# Designing a minibinder for an ASCH domain protein

The surface this binder covers is made of a short helix rich in alanine and glutamate, a largely hydrophobic loop just after it, and a more polar loop from later in the chain. It belongs to an ASCH domain-containing protein from Pseudomonadota. Every structure and binding verdict here comes from computation rather than from experiment.

Target sequence: MRALSIRQPWCWLIVRPDLTDAARAAAIAAGTLKDIENRSWPTKVRGRVLIHASKGMTRAEYEAAQDPLWPVGGPTIELPPFDQLQRGGIVGVATIDGCVAPSDRTSPWHIEGQYGFHVVESKPLPFVACKEHSTFSKLRQRSPRSCGNCSNLESSHERDY

Starting binder, a helical miniprotein of 81 residues: MSKYLKALKFLRKEVKKLKIVKEHKDFILNAISVLENPERFGASKEILKVLVEKIKRKLKKEGIKDKEIDKKIKIVEDYLK

In silico complex, binder last:
């Protein structure tokens, strides 16, 4: 099974280990689970993927995730304390069912100018420490044998949001 | 193009040029997208008003003092009344 590496706290906003059955269903209906993973490139990867929380997180990212664009006027999303967010391992599983072009944005989680990997059916898993490598490249539209212009896309690398 | 949409187009252009925290810039640009096409994002008029207030708060936090930006934000606010 492939894995998608995501920075905290965005990883937590997808997986939402704090939400159980009915509360989870209500949050999905209210649009409070993050359903887009943003990248500067598209992907053809579909199906079940592990969610890997990468090691990096800035204070600015943590503060921004506490005041997301959506749901405006809904309940505040309370993040775990900065130092208690799990990083450097597998934290869950989700399904990639699509890749949304920048021109087709409809989710408030979808950043302007980026491709959005549409993620659904997220589920928290017990934390398993592991390294982030090779898995990230498999979720891009390019295989390891992609054309030589991959370096140009790498230079435009954007942070997850 | 309406006065409202012209104001949003101006704001998008100016915000892209600002040297501010990435997360604030991304929020503001996304909020402008919702304001431009509320039906596409399922946003009510009340949500749009709150988004404008959040834009203003983030610009203030970044210390942005720009009369033309303030003028265009006022145009947007007036249309949402």

At the start, the binder's second helix runs from the target helix (A60 to A65) to the polar loop (S103 to E112). Its third helix lies along the hydrophobic loop (D67 to V72), and its first helix offers R12 and K16 to target E112. Each design is compared with the baseline, the best sequence up to that point. Mutations always refer to the binder.

## 1. A31R+A43W

What happens when two alanines, in the second helix and the following loop, grow large? A31R+A43W is predicted to be severely damaging. Binder A31 grazes target L69 and A43 rests against target W70, whereas the mutant cannot be placed reliably. Crowding is a plausible cause, though either mutation could be responsible.

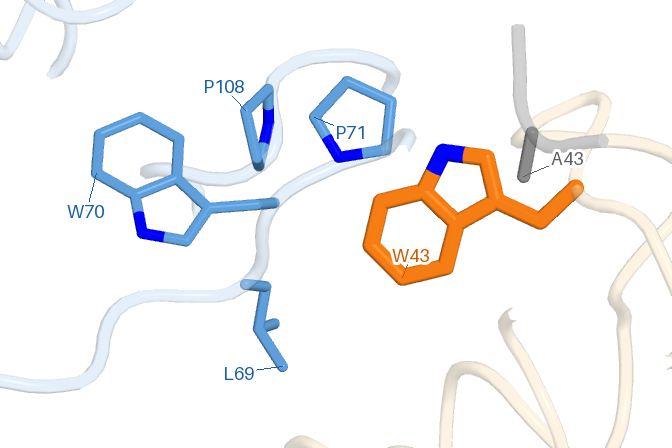
A43W near target L69, W70, P71 and P108, with the old side chain in gray, the new one in orange and target residues in blue. These views use one predicted model apiece and draw its polar contacts as dashes; the description keeps to bonds found in a majority of the models.

## 2. F27Q

How does the second helix respond to trading an aromatic ring for an amide? F27Q is predicted to improve binding and becomes the baseline. The phenylalanine lies against target P68 and L69, while the glutamine touches target A64 and hydrogen-bonds to its backbone. Binder H24 also reaches A64, A31 settles against L69, and N30 bonds to the backbone of target P108, although E23 loses target A60. A slimmer, polar side chain may let the whole helix seat better.

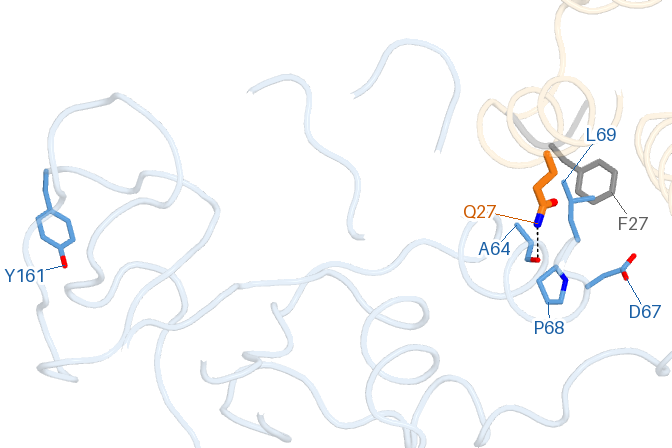
F27Q with target A64, D67, P68 and L69.

## 3. L51K

Can lysine stand in for leucine in the third helix? L51K is predicted to impair binding sharply. Like the leucine, it touches target L69, and it adds hydrogen bonds to the backbone of L69 and P71. However, binder I47 loses target W70 and V50 loses target V72. New contacts from binder Q27 and R40 apparently cannot repay the cost of putting a charge into this hydrophobic cluster.

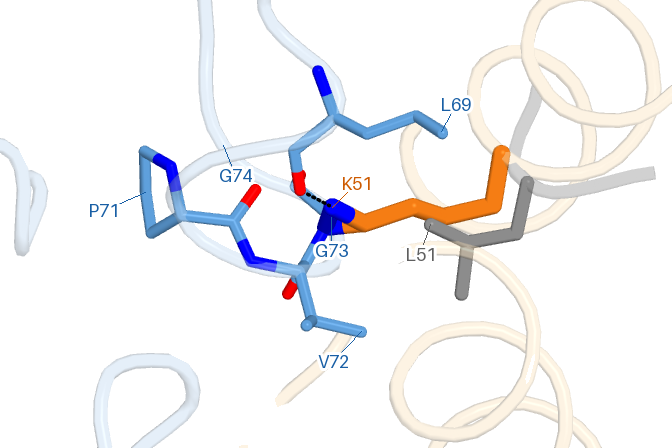
L51K with target L69, P71, V72, G73 and G74.

## 4. E23P

What does proline do near the start of the second helix? E23P is predicted to be advantageous and joins the baseline. The glutamate touches target E61 and A64, placing like charges close together. Proline removes that charge and lies against target A60 and E61. Binder V21 gains A60 and H24 gains target E63, while binder K61 gives up a salt bridge to E63. Relief of repulsion probably helps, and a helix's first turn often accommodates proline well.

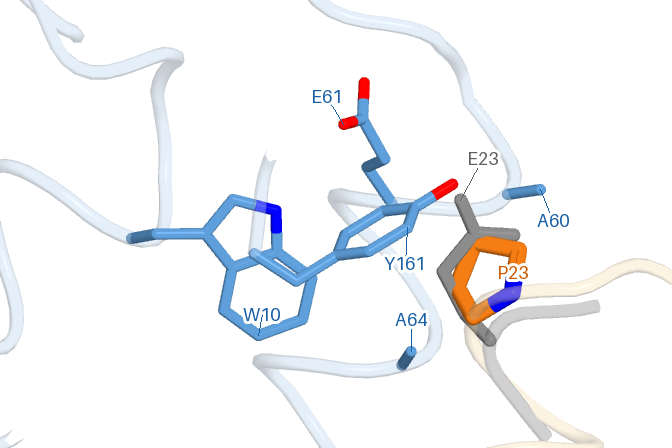
E23P with target A60, E61 and A64.

## 5. K3E

Does reversing a charge early in the first helix matter? K3E is predicted to be tolerated, with no clear gain, so K3 stays. Neither side chain makes lasting contact with the target, which likely explains the indifference.

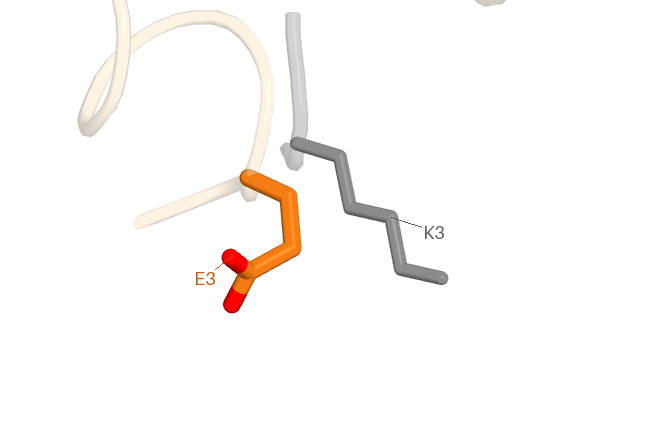
K3E, with no target residue close enough to be drawn.

## 6. K22A+P23E

What if glutamate returns to position 23 while its neighbor shrinks? A large loss of binding is predicted for K22A+P23E. Alanine drops the contact binder K22 makes with target Y161, the glutamate again sits near the like charge of target E61, and binder H24 leaves target E63. This fits the repulsion inferred in design 4, but the two mutations' shares cannot be separated.

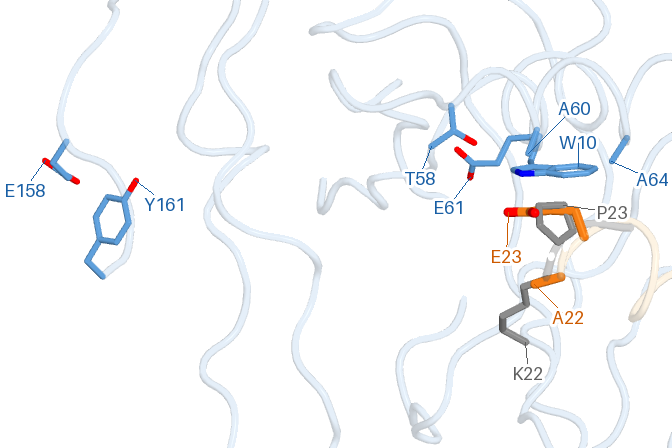
K22A+P23E with target A60, E61, A64 and Y161.

## 7. P23M+F41P

Suppose the second helix gives up its proline and the following loop acquires one? P23M+F41P is predicted to be highly damaging. In the baseline, binder P23 meets target A60 and E61, and F41 spreads across target R105, T106 and S107. The mutant yields no trustworthy arrangement, and with both sites altered, neither can be singled out.

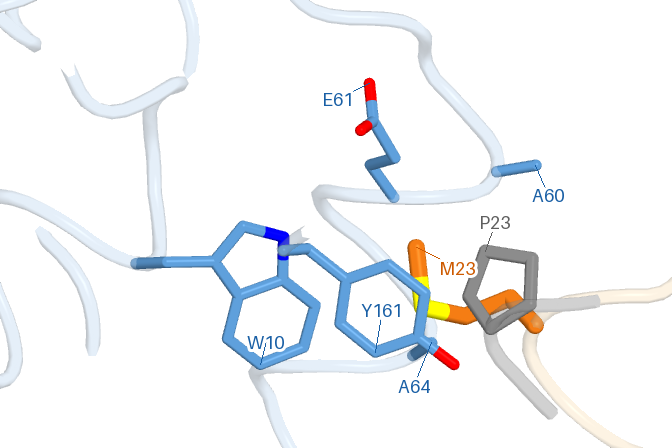
P23M with target A60, E61 and A64.

## 8. R57K

Are arginine and lysine interchangeable in the third helix? With R57K, predicted binding is essentially unchanged, and the baseline stands. The arginine forms a salt bridge with target D67, which the shorter lysine only brushes. That bridge seems dispensable, perhaps because binder K54 and K58 also lie near D67.

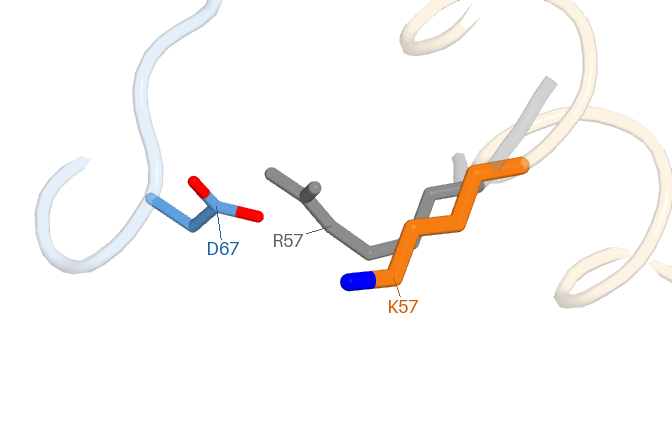
R57K with target D67.

## 9. H24N+F41P

How does the loop proline fare alongside a different second-helix mutation? H24N+F41P is predicted to impair binding drastically. Binder H24 normally touches target E63 and A64, and F41 covers target R105 to S107, but no dependable complex emerges for the mutant. Its recurrence makes F41P the suspect, since proline removes the aromatic ring and constrains the loop. It is never tested alone, however.

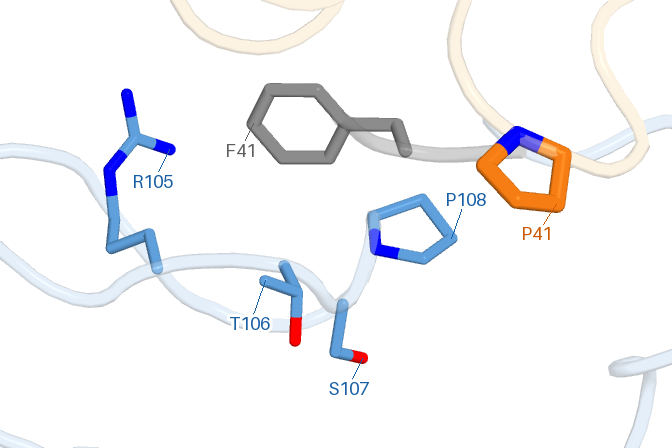
F41P, laid onto the earlier design's pose, with target R105, T106, S107 and P108.

## 10. V21I

What does one extra carbon do just before the second helix? V21I is predicted to be damaging. Both valine and isoleucine touch target A60, but with isoleucine, binder P23 loses A60 and H24 loses target E63. Binder D26 does gain a hydrogen bond to target Y161. The added bulk may nudge this end of the binder away from the target helix.

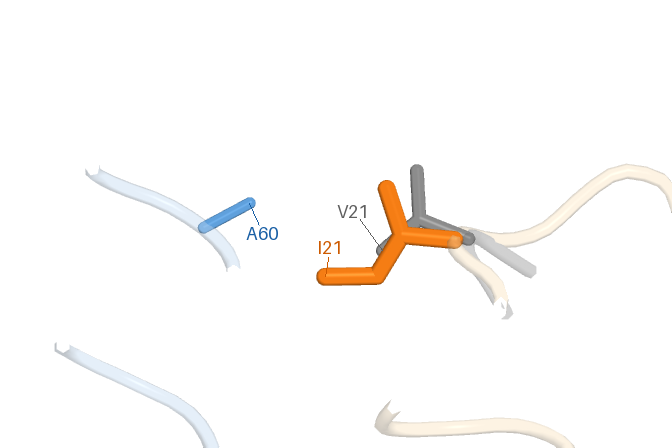
V21I with target A60.

## 11. S33E

How does an acid compare with serine in the second helix? Predicted binding falls steeply with S33E. The serine's hydrogen bond to target R105 becomes a salt bridge, but the new carboxylate also approaches target E112, and binder R40 loses its bond to the backbone of target S103. Repulsion and extra length probably outweigh the bridge. A charge has to suit all its neighbors.

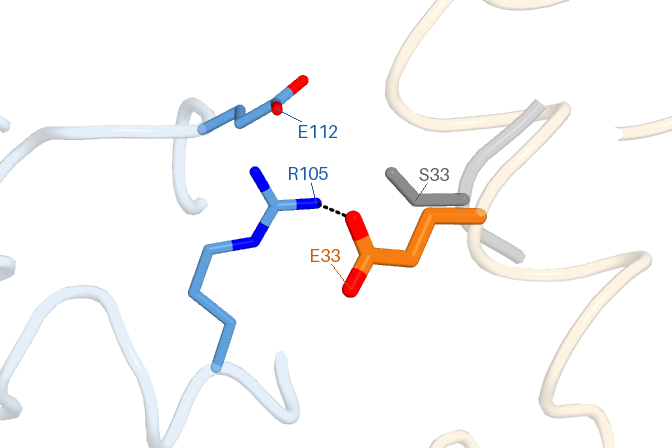
S33E with target R105 and E112.

## 12. R40F

What follows from an aromatic ring at loop position 40? R40F is predicted to be very damaging. The arginine hydrogen-bonds to the backbone of target S103 and R105. Phenylalanine cannot do this and simply leans on target T106, while binder F41 loses R105. This stretch of exposed backbone appears to prefer a hydrogen-bond donor.

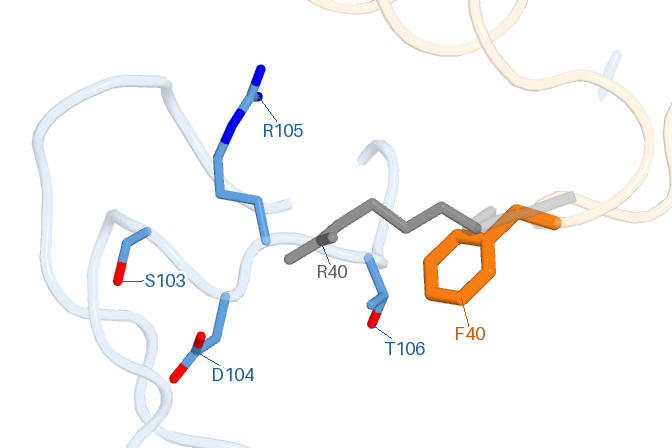
R40F with target S103, D104, R105 and T106.

## 13. R57G

What if position 57 has no side chain at all? R57G is predicted to be tolerated, though it brings no benefit and is not kept. The salt bridge to target D67 disappears, supporting the inference from design 8 that it adds little. Binder R40 also loses its bond to target S103, so that bond alone seems inessential.

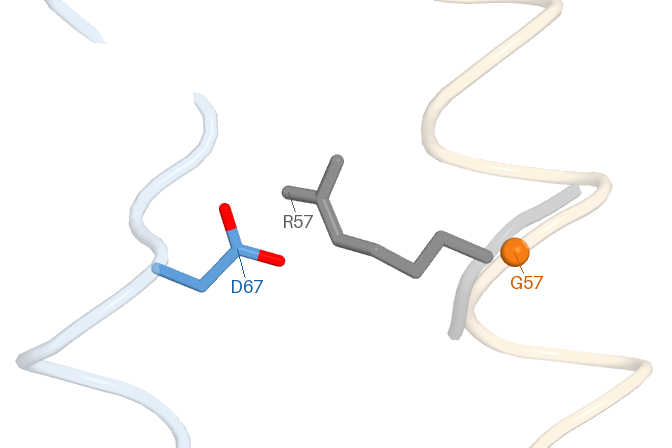
R57G with target D67.

## 14. R40E

And if position 40 turns negative? R40E is predicted to impair binding, though less than R40F. Glutamate loses the bonds to the backbone of target S103 and R105 and only skims T106, while binder F41 gains target P108. Neither replacement can donate hydrogen bonds as arginine does, which plausibly accounts for both losses.

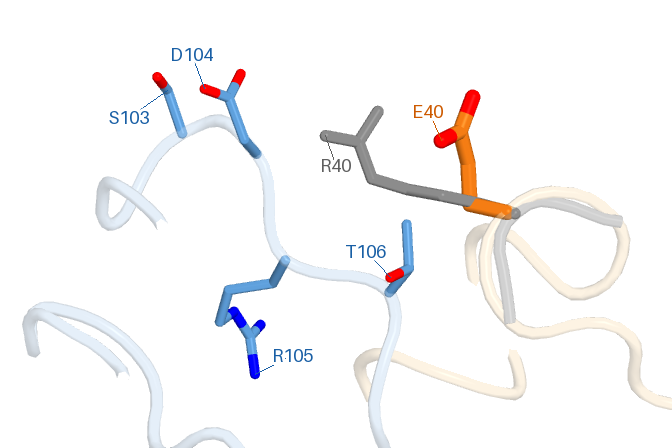
R40E with target S103, D104, R105 and T106.

## 15. N30Y

How does tyrosine behave in the middle of the second helix? The prediction for N30Y is impaired binding. The asparagine touches target L69 and hydrogen-bonds to target R105 and the P108 backbone. Tyrosine instead lies along target T106 to P108, bonding to the T106 backbone. Further away, binder P23 slips from target A60 and E61 onto A64, and H24 loses target E63, suggesting that the ring displaces the helix.

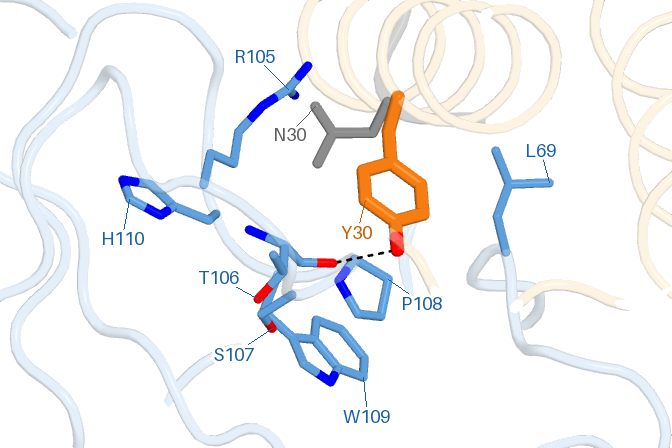
N30Y with target L69, R105, T106, S107 and P108.

## 16. K25R+E62Q

What comes of two mild mutations in the second and third helices? K25R+E62Q is predicted to improve binding, and both enter the baseline. Neither position holds a steady target contact before or after, and the only gain is binder P23 reaching target A64. The contacts do not explain the result well, and neither mutation can claim it alone.

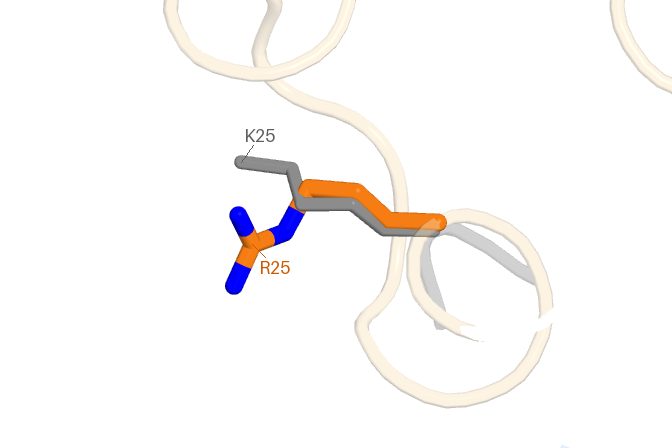
K25R, with no target residue close enough to be drawn.

## 17. D26N+E68K

What about replacing acids in the second and fourth helices? D26N+E68K is predicted to be neutral, so it is left out. Asparagine touches target I111 just as aspartate does, and binder position 68 stays clear of the target. Binder F41 gains target P108, without evident benefit. The pair makes the binder more positive, so added positive charge does not seem to help automatically.

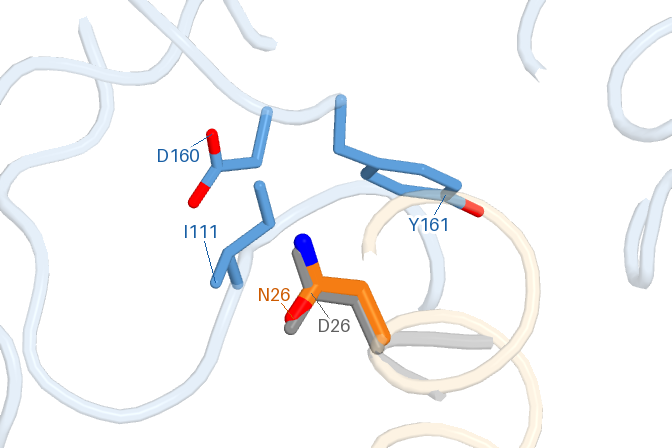
D26N with target I111, D160 and Y161.

## 18. N37E

Does a new acid in the loop after the second helix change anything? N37E is predicted to be tolerated, and the baseline is unchanged. Neither residue engages the target consistently. Binder R40 settles against target R105 and T106, but the added contact brings no discernible advantage.

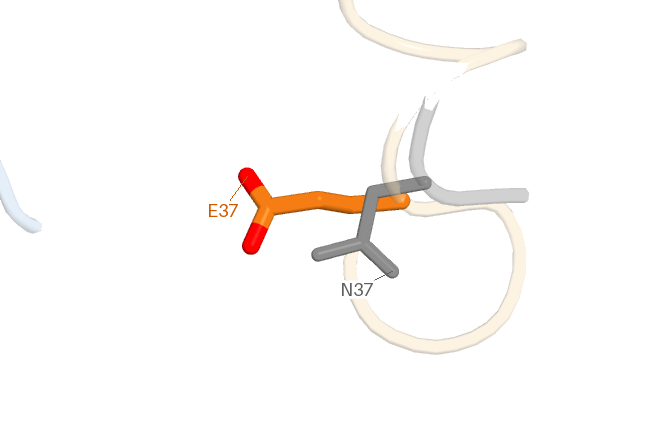
N37E, with no target residue close enough to be drawn.

## What this target wants

The best design overall is design 16, which carries E23P+K25R+F27Q+E62Q. It is predicted to bind far better than the starting sequence, and its interface is modelled with confidence.

Final sequence: MSKYLKALKFLRKEVKKLKIVKPHRDQILNAISVLENPERFGASKEILKVLVEKIKRKLKKQGIKDKEIDKKIKIVEDYLK

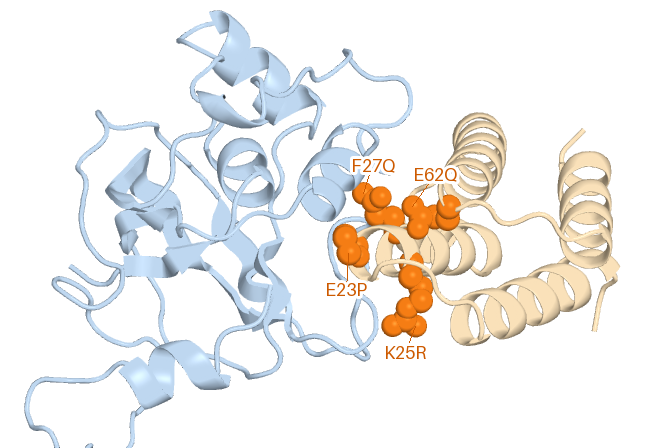
The whole final complex, with the target in pale blue, the binder in pale orange and the side chains that differ from the start as orange spheres.

Against the target helix, the predictions favor a close fit without added negative charge: binder V21 at target A60, P23 beside target E61, H24 at target E63, and Q27 bonding to the backbone of target A64.

Over target L69, W70 and V72, they favor a hydrophobic face, supplied by binder A31, I47, V50 and L51. Binder K54 and K58 pair with target D67, while position 57 appears flexible in its requirements.

Along the polar loop, they favor compact polar residues at binder positions 30 and 33, arginine at 40 to bond with the target backbone, and probably an aromatic residue at 41. Binder R12 and K16 pair with target E112, though neither is tested by mutation.

The predictions argue against acids near target E61 or E112, lysine at binder position 51, extra bulk at 21 or 30, and losing R40. Less certainly, they disfavor proline at 41 and enlarging 31 and 43 together. Throughout, a new hydrogen bond or salt bridge has to be weighed against what it disturbs nearby.